Side-chain swaps in a minibinder against a phage tail assembly chaperone

The target is a phage tail assembly chaperone from Betaproteobacteria, possibly one domain of it.

Target sequence: MAFKLAQTPTYKQKIIVEIPNENGRKDKSDFMAEYLRVDMDDIEELKRLPQKEVLERVLVGWSSLLDETGNDVPFNPVNRVALLKIPQAFEALVEGFWTSIFKAKEKN

Starting binder sequence: DELRREVLRAFRRVARAFDRDPDGASEASALIRALTRIVPPGASATLRIAGEELDVDRDNVLNRLYGYMALLSRRDLVRAVERAQ

Structure prediction before any mutation:
Amino acid sequence: MAFKLAQTPTYKQKIIVEIPNENGRKDKSDFMAEYLRVDMDDIEELKRLPQKEVLERVLVGWSSLLDETGNDVPFNPVNRVALLKIPQAFEALVEGFWTSIFKAKEKN
Amino acid sequence: DELRREVLRAFRRVARAFDRDPDGASEASALIRALTRIVPPGASATLRIAGEELDVDRDNVLNRLYGYMALLSRRDLVRAVERAQ
């Protein structure tokens, strides 16, 4: 595929989250985060911010994020705040963003 | 000043691991995930890296390193963290 100078304004990244359950094991779940595509000038600014502020700027959507009953959790300000308060999800989202930029062939 | 040296040491370990491993997945990732534990809550240090002065604290240390990993080639990253103060 030829390289295209114009790129889509956003892209999706698979996010895998593991959370300890009541049985001494971890529940592994995944969803697709949608990130704002950033250029090198944006990266210079973003690296100066706290992690939470970076996600507030670049996390612009998600899909296939499910609640405990199997229903889609819509992307909105309330649910975004709730998701970012979960430590394992927060860490996975931060890692997902940065690795999508510097690893062309990330193995996860 | 001891915190500054510990953070720089950790950045160097990450940069070297990332440069050595074509995938950069296992060793570098583990070292990156440990970075926040190096910085106590409420503590900060100032680093001089890649011609910039940057404050690092527990909330931003990962962004500092990730940002340079995104901006620089693996080779240039190693050079930058080795020369940092």

Nothing here has been measured: structures and outcomes alike are computed predictions.

The first design makes two swaps in the binder, Ser29→Ala in helix 2 and Asn63→Val in helix 3. Ser29 grazes target Glu95, while Asn63 rests against target Lys47 and Gln51 and hydrogen-bonds to Trp98 and the backbone of Leu49 and Pro50. In this variant, predicted recognition of the target is far poorer, and no reliable complex emerges. Valine's side chain cannot form hydrogen bonds, which may matter, but neither swap is tested alone. The starting binder remains the working design.

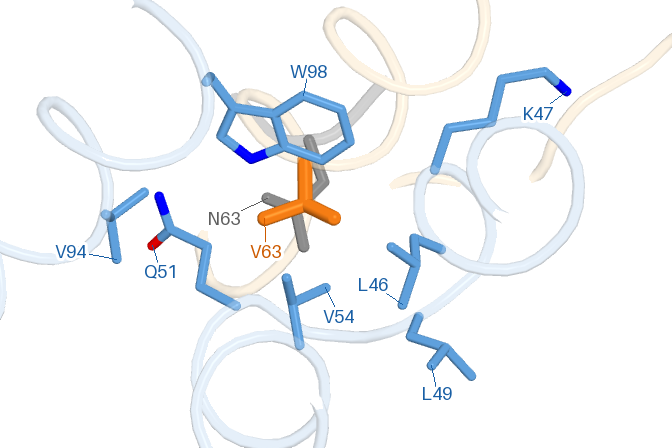
Asn63→Val overlaid on the earlier pose, with the old side chain gray, the new one orange, and target residues including Lys47, Gln51 and Trp98 blue. In every panel, a dashed line is a polar contact in that particular model; the text counts only contacts that most of the models share.

Tyr66→Trp enlarges a helix 3 ring that lies against target Trp98 and Phe102. With this swap, the complex is predicted to form less readily. Tryptophan keeps both neighbours and also reaches target Glu95 and Thr99, so the contacts do not explain the decline. Touching more of the target is not automatically a gain, and Tyr66 stays.

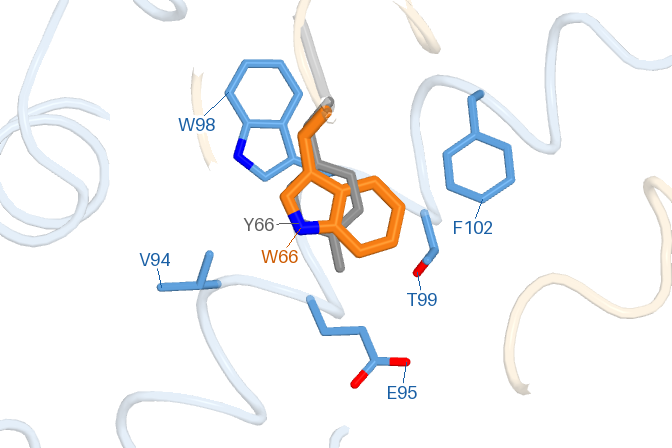
Tyr66→Trp beside target Glu95, Trp98, Thr99 and Phe102.

The next design pairs Ser29→Arg with Leu71→His. Ser29 only brushes target Glu95, whereas Leu71, in helix 3, nestles among target Met40, Ile43, Glu44 and Lys47. As for this pair, the binder ends up with far worse predicted binding, and both swaps are dropped. Its position on the target becomes uncertain. Polar histidine may suit the greasy Met40 and Ile43 poorly, though the arginine could also contribute.

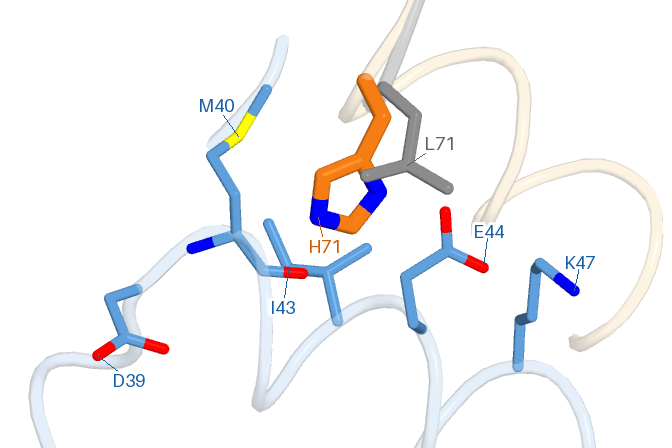
Leu71→His overlaid on the earlier pose, near target Met40, Ile43, Glu44 and Lys47.

Asn63→Ser shortens the binder residue that touches target Lys47, Leu49, Pro50, Gln51 and Trp98. The swap seems to enhance predicted affinity, and it enters the working design. Serine keeps just the packing against Lys47 and the hydrogen bond to the Leu49 backbone. Since contacts are lost, the benefit may come from a small polar group fitting more easily against this target loop.

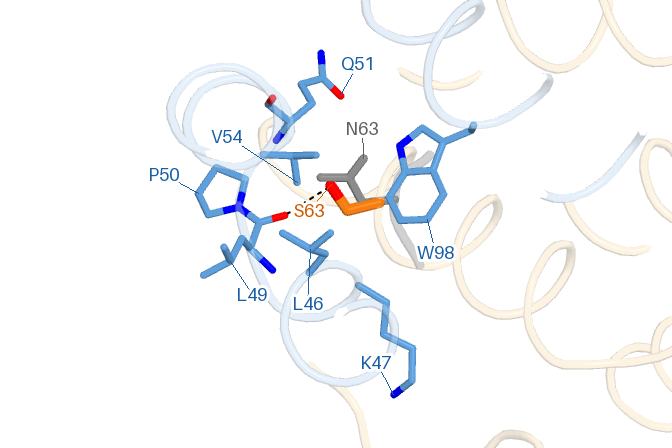
Asn63→Ser among target Lys47, Leu49, Pro50, Gln51 and Trp98.

Met69→Leu alters a helix 3 residue that leans on target Phe102 and now hydrogen-bonds through its backbone to target Lys105. In this variant, modelled recognition is far poorer than in the working design. Leucine still meets Phe102, but the Lys105 bond disappears, as does the contact between binder Ala70 and target Trp98. A branched side chain may shift how the helix sits, so methionine is kept.

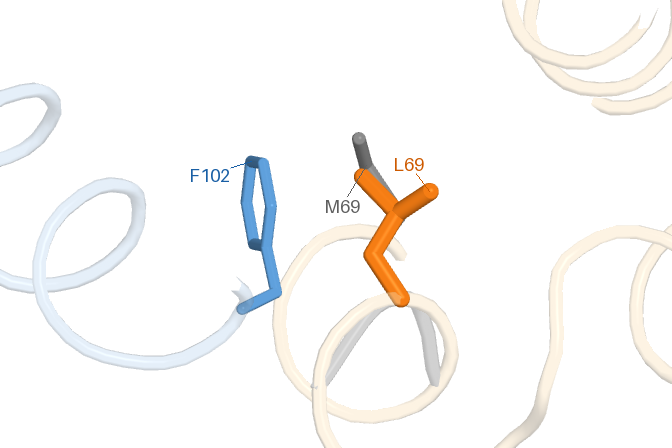
Met69→Leu next to target Phe102.

Met69→Arg puts a charge at the same position, where methionine contacts target Phe102 and Lys105. If the binder undergoes this swap, its complex is expected to form much less readily, and Met69 again stays. No dependable arrangement is found. Leucine is hydrophobic but branched, and arginine flexible but charged, so the site may need methionine's combination of flexibility and hydrophobicity.

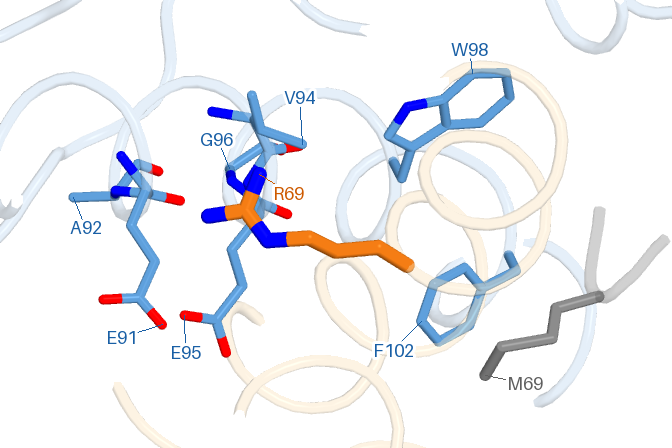
Met69→Arg overlaid on the earlier pose, near target Glu95, Trp98 and Phe102.

Asp59→Glu comes together with Gly67→Ser. Asp59, in a binder loop, touches target Pro50 and shares a backbone-to-backbone hydrogen bond with Gln51. Gly67, in helix 3, lightly contacts target Ile43, Lys47 and Trp98. The binder ends up binding far worse in the prediction, with no settled placement, and neither swap is kept. Both add bulk, so crowding at either site is plausible.

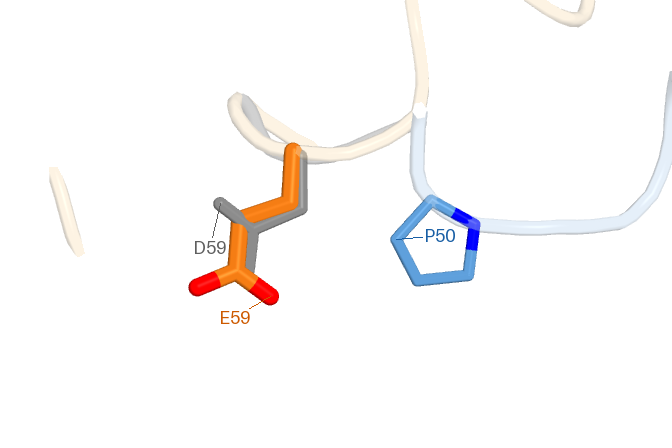
Asp59→Glu overlaid on the earlier pose, beside target Pro50.

Asp59→Leu changes only the loop residue next to target Pro50 and Gln51. It seems to diminish computed affinity sharply, leaving no trustworthy complex, and is discarded. Leucine could in principle make the same backbone bond, so the short, charged aspartate may help hold the loop in a shape that presents it.

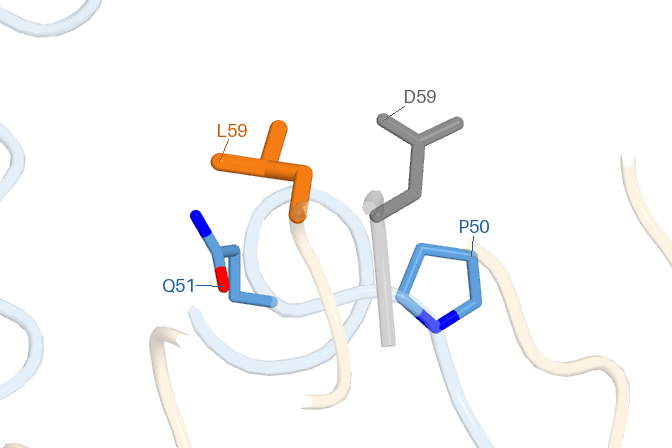
Asp59→Leu overlaid on the earlier pose, beside target Pro50 and Gln51.

Leu62→Val and Tyr68→Gln both fall in helix 3, where Leu62 rests on target Gln51 and Tyr68 on target Lys47. In this variant, predicted recognition is far poorer, and the working design stands. The new contacts cannot be assigned with confidence. Both swaps remove nonpolar surface that may help seat the helix, but their effects cannot be separated.

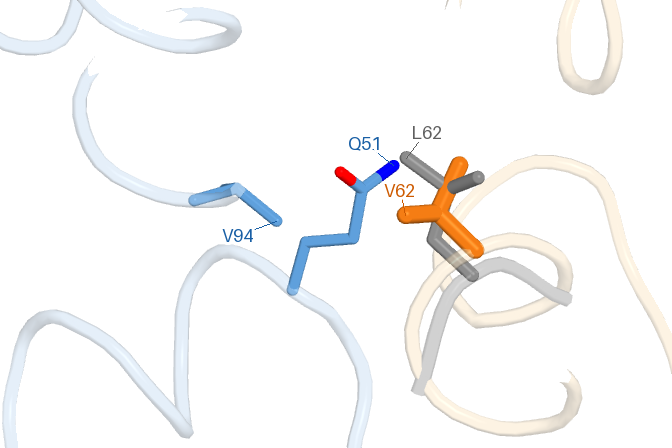
Leu62→Val near target Gln51 and Val94.

Another design combines Thr36→Gln, in helix 2, with Leu62→Gln. Thr36 skims target Gln51, and Leu62 lies against it. With these swaps, the complex is predicted to form less readily, so neither is adopted. Binder Gln62 still meets Gln51, while Gln36 finds no lasting partner. Elsewhere, binder Tyr68 leaves target Lys47, binder Met69 and Leu72 lose their backbone bonds to target Lys105, and binder Arg64 comes near the like-charged target Arg48. Such scattered changes suggest that the binder has shifted as a whole.

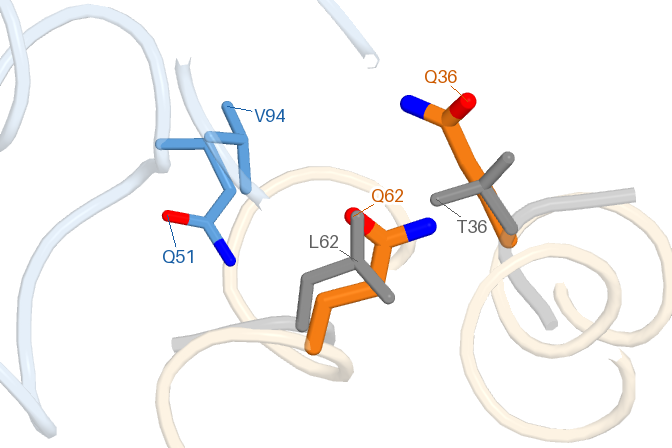
Leu62→Gln and Thr36→Gln with target Gln51 and Val94.

Ser63→Gly removes the side chain that touches target Lys47 and hydrogen-bonds to the Leu49 backbone. As for this swap, the binder ends up with worse predicted binding, and serine stays. Glycine makes only glancing contact with target Lys47 and Gln51. Smallness alone is apparently not enough: the hydroxyl probably contributes, and glycine may also loosen the helix.

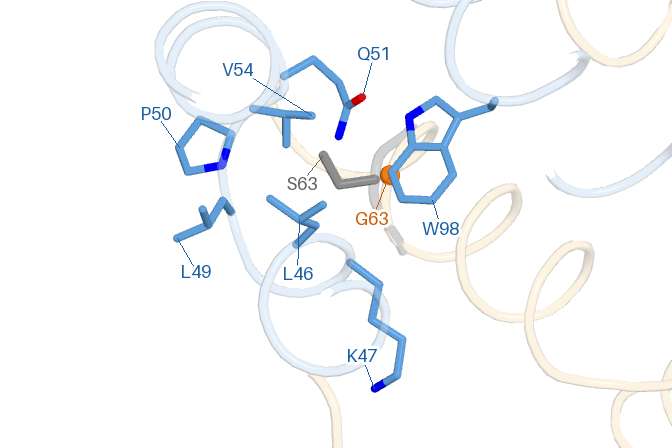
Ser63→Gly among target Lys47, Leu49 and Gln51.

Ser63→Tyr and Leu71→Arg replace the serine beside target Lys47 and Leu49 and the leucine amid target Met40, Ile43, Glu44 and Lys47. Together they seem to diminish predicted affinity greatly, and both are set aside. No convincing complex forms. Tyrosine may be too large for its site, or arginine too polar for the leucine's patch, or both.

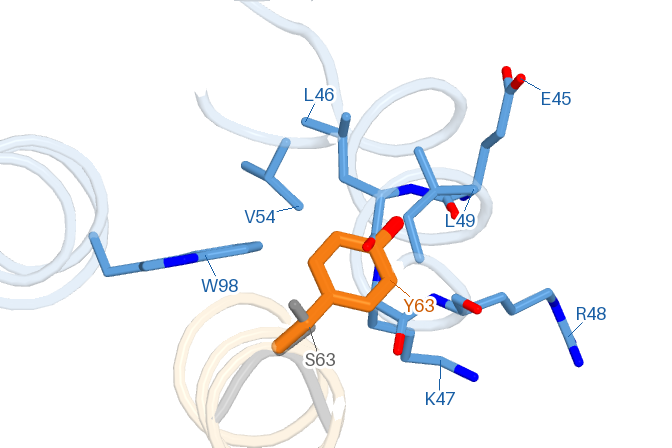
Ser63→Tyr overlaid on the earlier pose, near target Leu46, Lys47, Leu49 and Trp98.

Phe18→Tyr, in helix 1, is paired with Ser29→Leu. In the working design, Phe18 lies against target Phe102 and Glu106, and Ser29 hydrogen-bonds to target Glu95. In this variant, predicted recognition improves, and both swaps are carried forward. Tyr18 keeps the ring's contacts and adds a hydrogen bond to the Phe102 backbone. Leu29 trades serine's bond for packing against target Glu95 and Thr99. Either swap, or both, may improve the fit along this target helix.

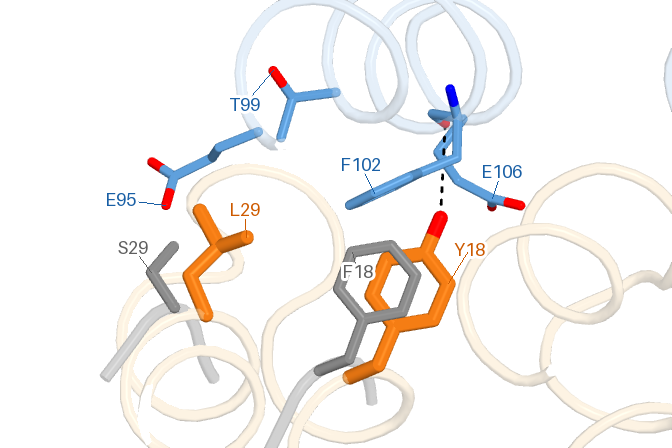
Phe18→Tyr and Ser29→Leu with target Glu95, Thr99, Phe102 and Glu106.

Gly67→Val adds a branched side chain where binder helix 3 just brushes target Ile43, Lys47 and Trp98. If the binder undergoes this swap, its complex is expected to form far less readily, so glycine remains. The binder has no clear placement. Glycine's faint contacts probably reflect a close approach that leaves no room for a side chain.

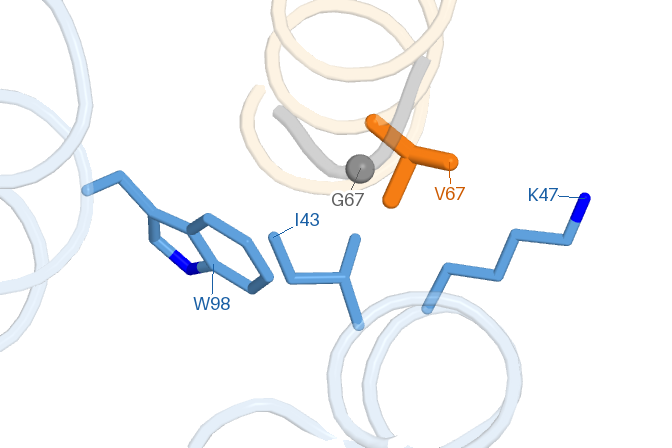
Gly67→Val facing target Ile43, Lys47 and Trp98.

Leu62→Gln now accompanies Gly67→Asp, changing the leucine on target Gln51 and the glycine facing target Ile43, Lys47 and Trp98. The binder ends up with far worse modelled binding and no reliable position, and the working design is unchanged. Forcing a charge into a tight space could account for this, although the glutamine may share the blame.

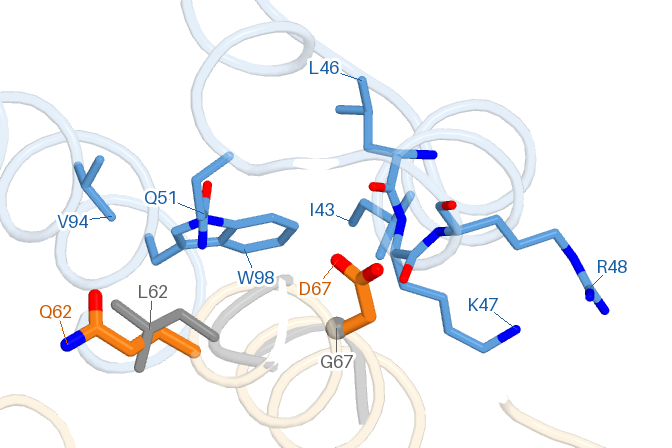
Gly67→Asp and Leu62→Gln overlaid on the earlier pose, near target Ile43, Lys47, Gln51 and Trp98.

Ser63→Thr is combined with Tyr66→Val. At this stage, Ser63 touches target Lys47 and bonds to the backbone of Leu49 and Gln51, while Tyr66 covers target Val94, Trp98 and Phe102. The pair seems to diminish computed affinity severely and is not kept. With no dependable complex to inspect, the lost aromatic ring and threonine's extra methyl group both remain possible causes.

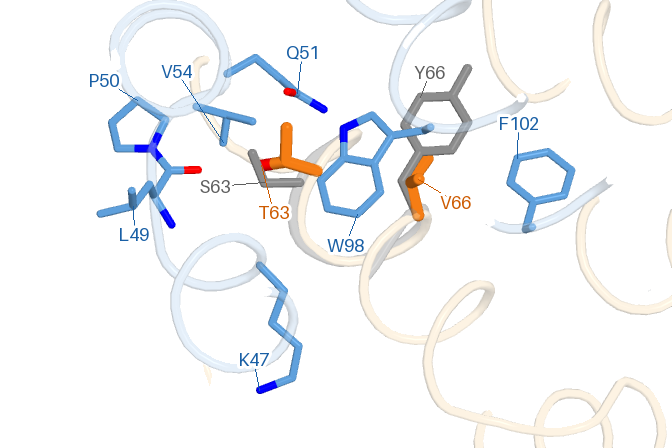
Ser63→Thr and Tyr66→Val overlaid on the earlier pose, near target Lys47, Leu49, Trp98 and Phe102.

Arg64→Trp replaces a helix 3 residue that lies along target Arg48 and hydrogen-bonds to the backbone of Lys47 and Arg48. In this variant, predicted recognition is improved, and Trp64 joins the working design. It rests on both target residues and makes a backbone-to-backbone bond with Lys47, although binder Ser63 loses its bond to target Gln51. A broad, neutral ring probably suits these long, positive side chains better than another positive charge does.

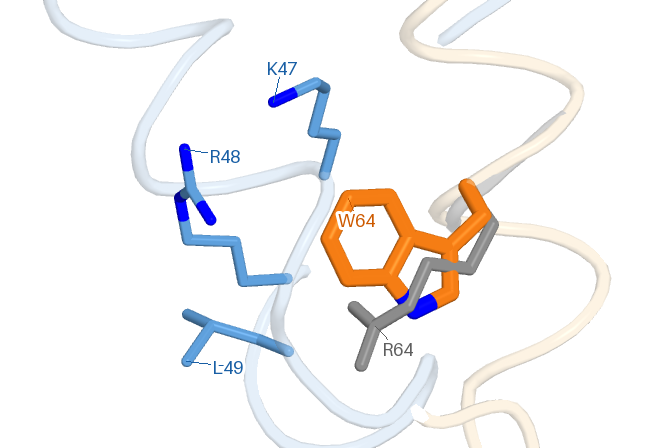
Arg64→Trp beside target Lys47, Arg48 and Leu49.

Leu72→Glu changes a binder loop residue whose backbone hydrogen-bonds to target Lys105. With this swap, the complex is predicted to form about as readily, and Leu72 is retained. Glutamate makes no persistent target contact, and binder Tyr68 loses touch with target Lys47. Placing an acid near a lysine does not guarantee a salt bridge, perhaps because this side chain faces solvent.

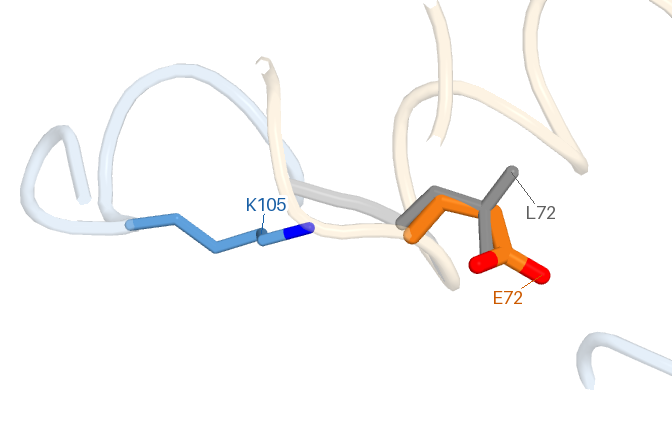
Leu72→Glu near target Lys105.

Trp64→Tyr and Gly67→Ala alter the ring on target Lys47 and Arg48 and the glycine near target Ile43, Lys47 and Trp98. As for this pair, the binder ends up with far worse predicted binding, and neither swap is kept. Tyr64 retains the packing but loses the backbone bond, while Ala67 presses on Lys47 and Trp98. Binder Tyr68 and Leu71 lose contact with target Lys47, and binder Tyr18 and Pro22 gain contact with target Glu106. Even a methyl group at position 67 may displace the helix, though the smaller ring could also matter.

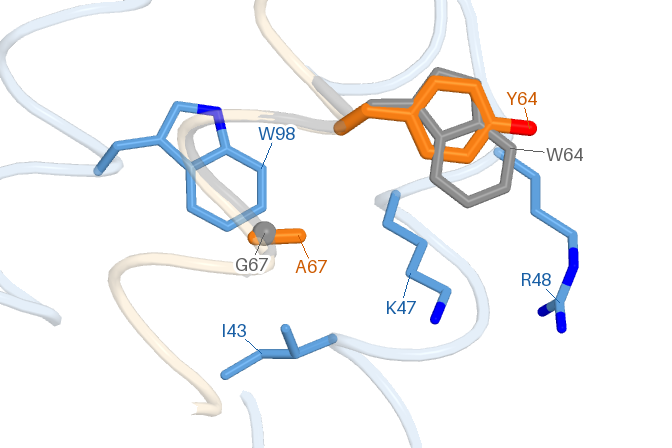
Trp64→Tyr and Gly67→Ala with target Ile43, Lys47, Arg48 and Trp98.

The best design overall carries Phe18→Tyr, Ser29→Leu, Asn63→Ser and Arg64→Trp. It is predicted to bind far better than the starting binder, with a confidently modelled interface.

Final binder sequence: DELRREVLRAFRRVARAYDRDPDGASEALALIRALTRIVPPGASATLRIAGEELDVDRDNVLSWLYGYMALLSRRDLVRAVERAQ

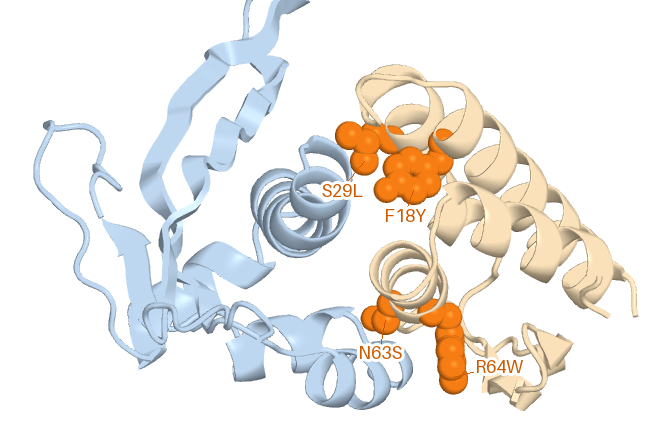
The whole final complex, with the target pale blue, the binder pale orange, and side chains that differ from the start as orange spheres.

Against this target, the predictions favor a binder whose helix 3 lies close against the surface. On that helix, they favor a small hydrogen-bonding serine at 63 for the target's Leu49 backbone, tryptophan at 64 over target Lys47 and Arg48, tyrosine at 66 against target Trp98 and Phe102, glycine at 67, and methionine at 69 on Phe102. Binder Leu62, Tyr68 and Leu71 supply further packing and appear worth keeping, although they are changed only in paired swaps.

Around the helix, the predictions favor keeping binder Asp59 beside target Pro50 and Gln51, and using Tyr18 and Leu29 together along the target helix bearing Glu95, Thr99 and Phe102. Modelled salt bridges link binder Arg33 to target Glu95, binder Glu52 to target Lys47 and Arg48, and binder Arg74 to target Glu106, but no swap tests them. The changes to avoid in the binder are added bulk at 67, leucine or arginine at 69, leucine at 59, a larger ring at 66, and loss of the side chain at 63. Polar replacements at 71 are also suspect.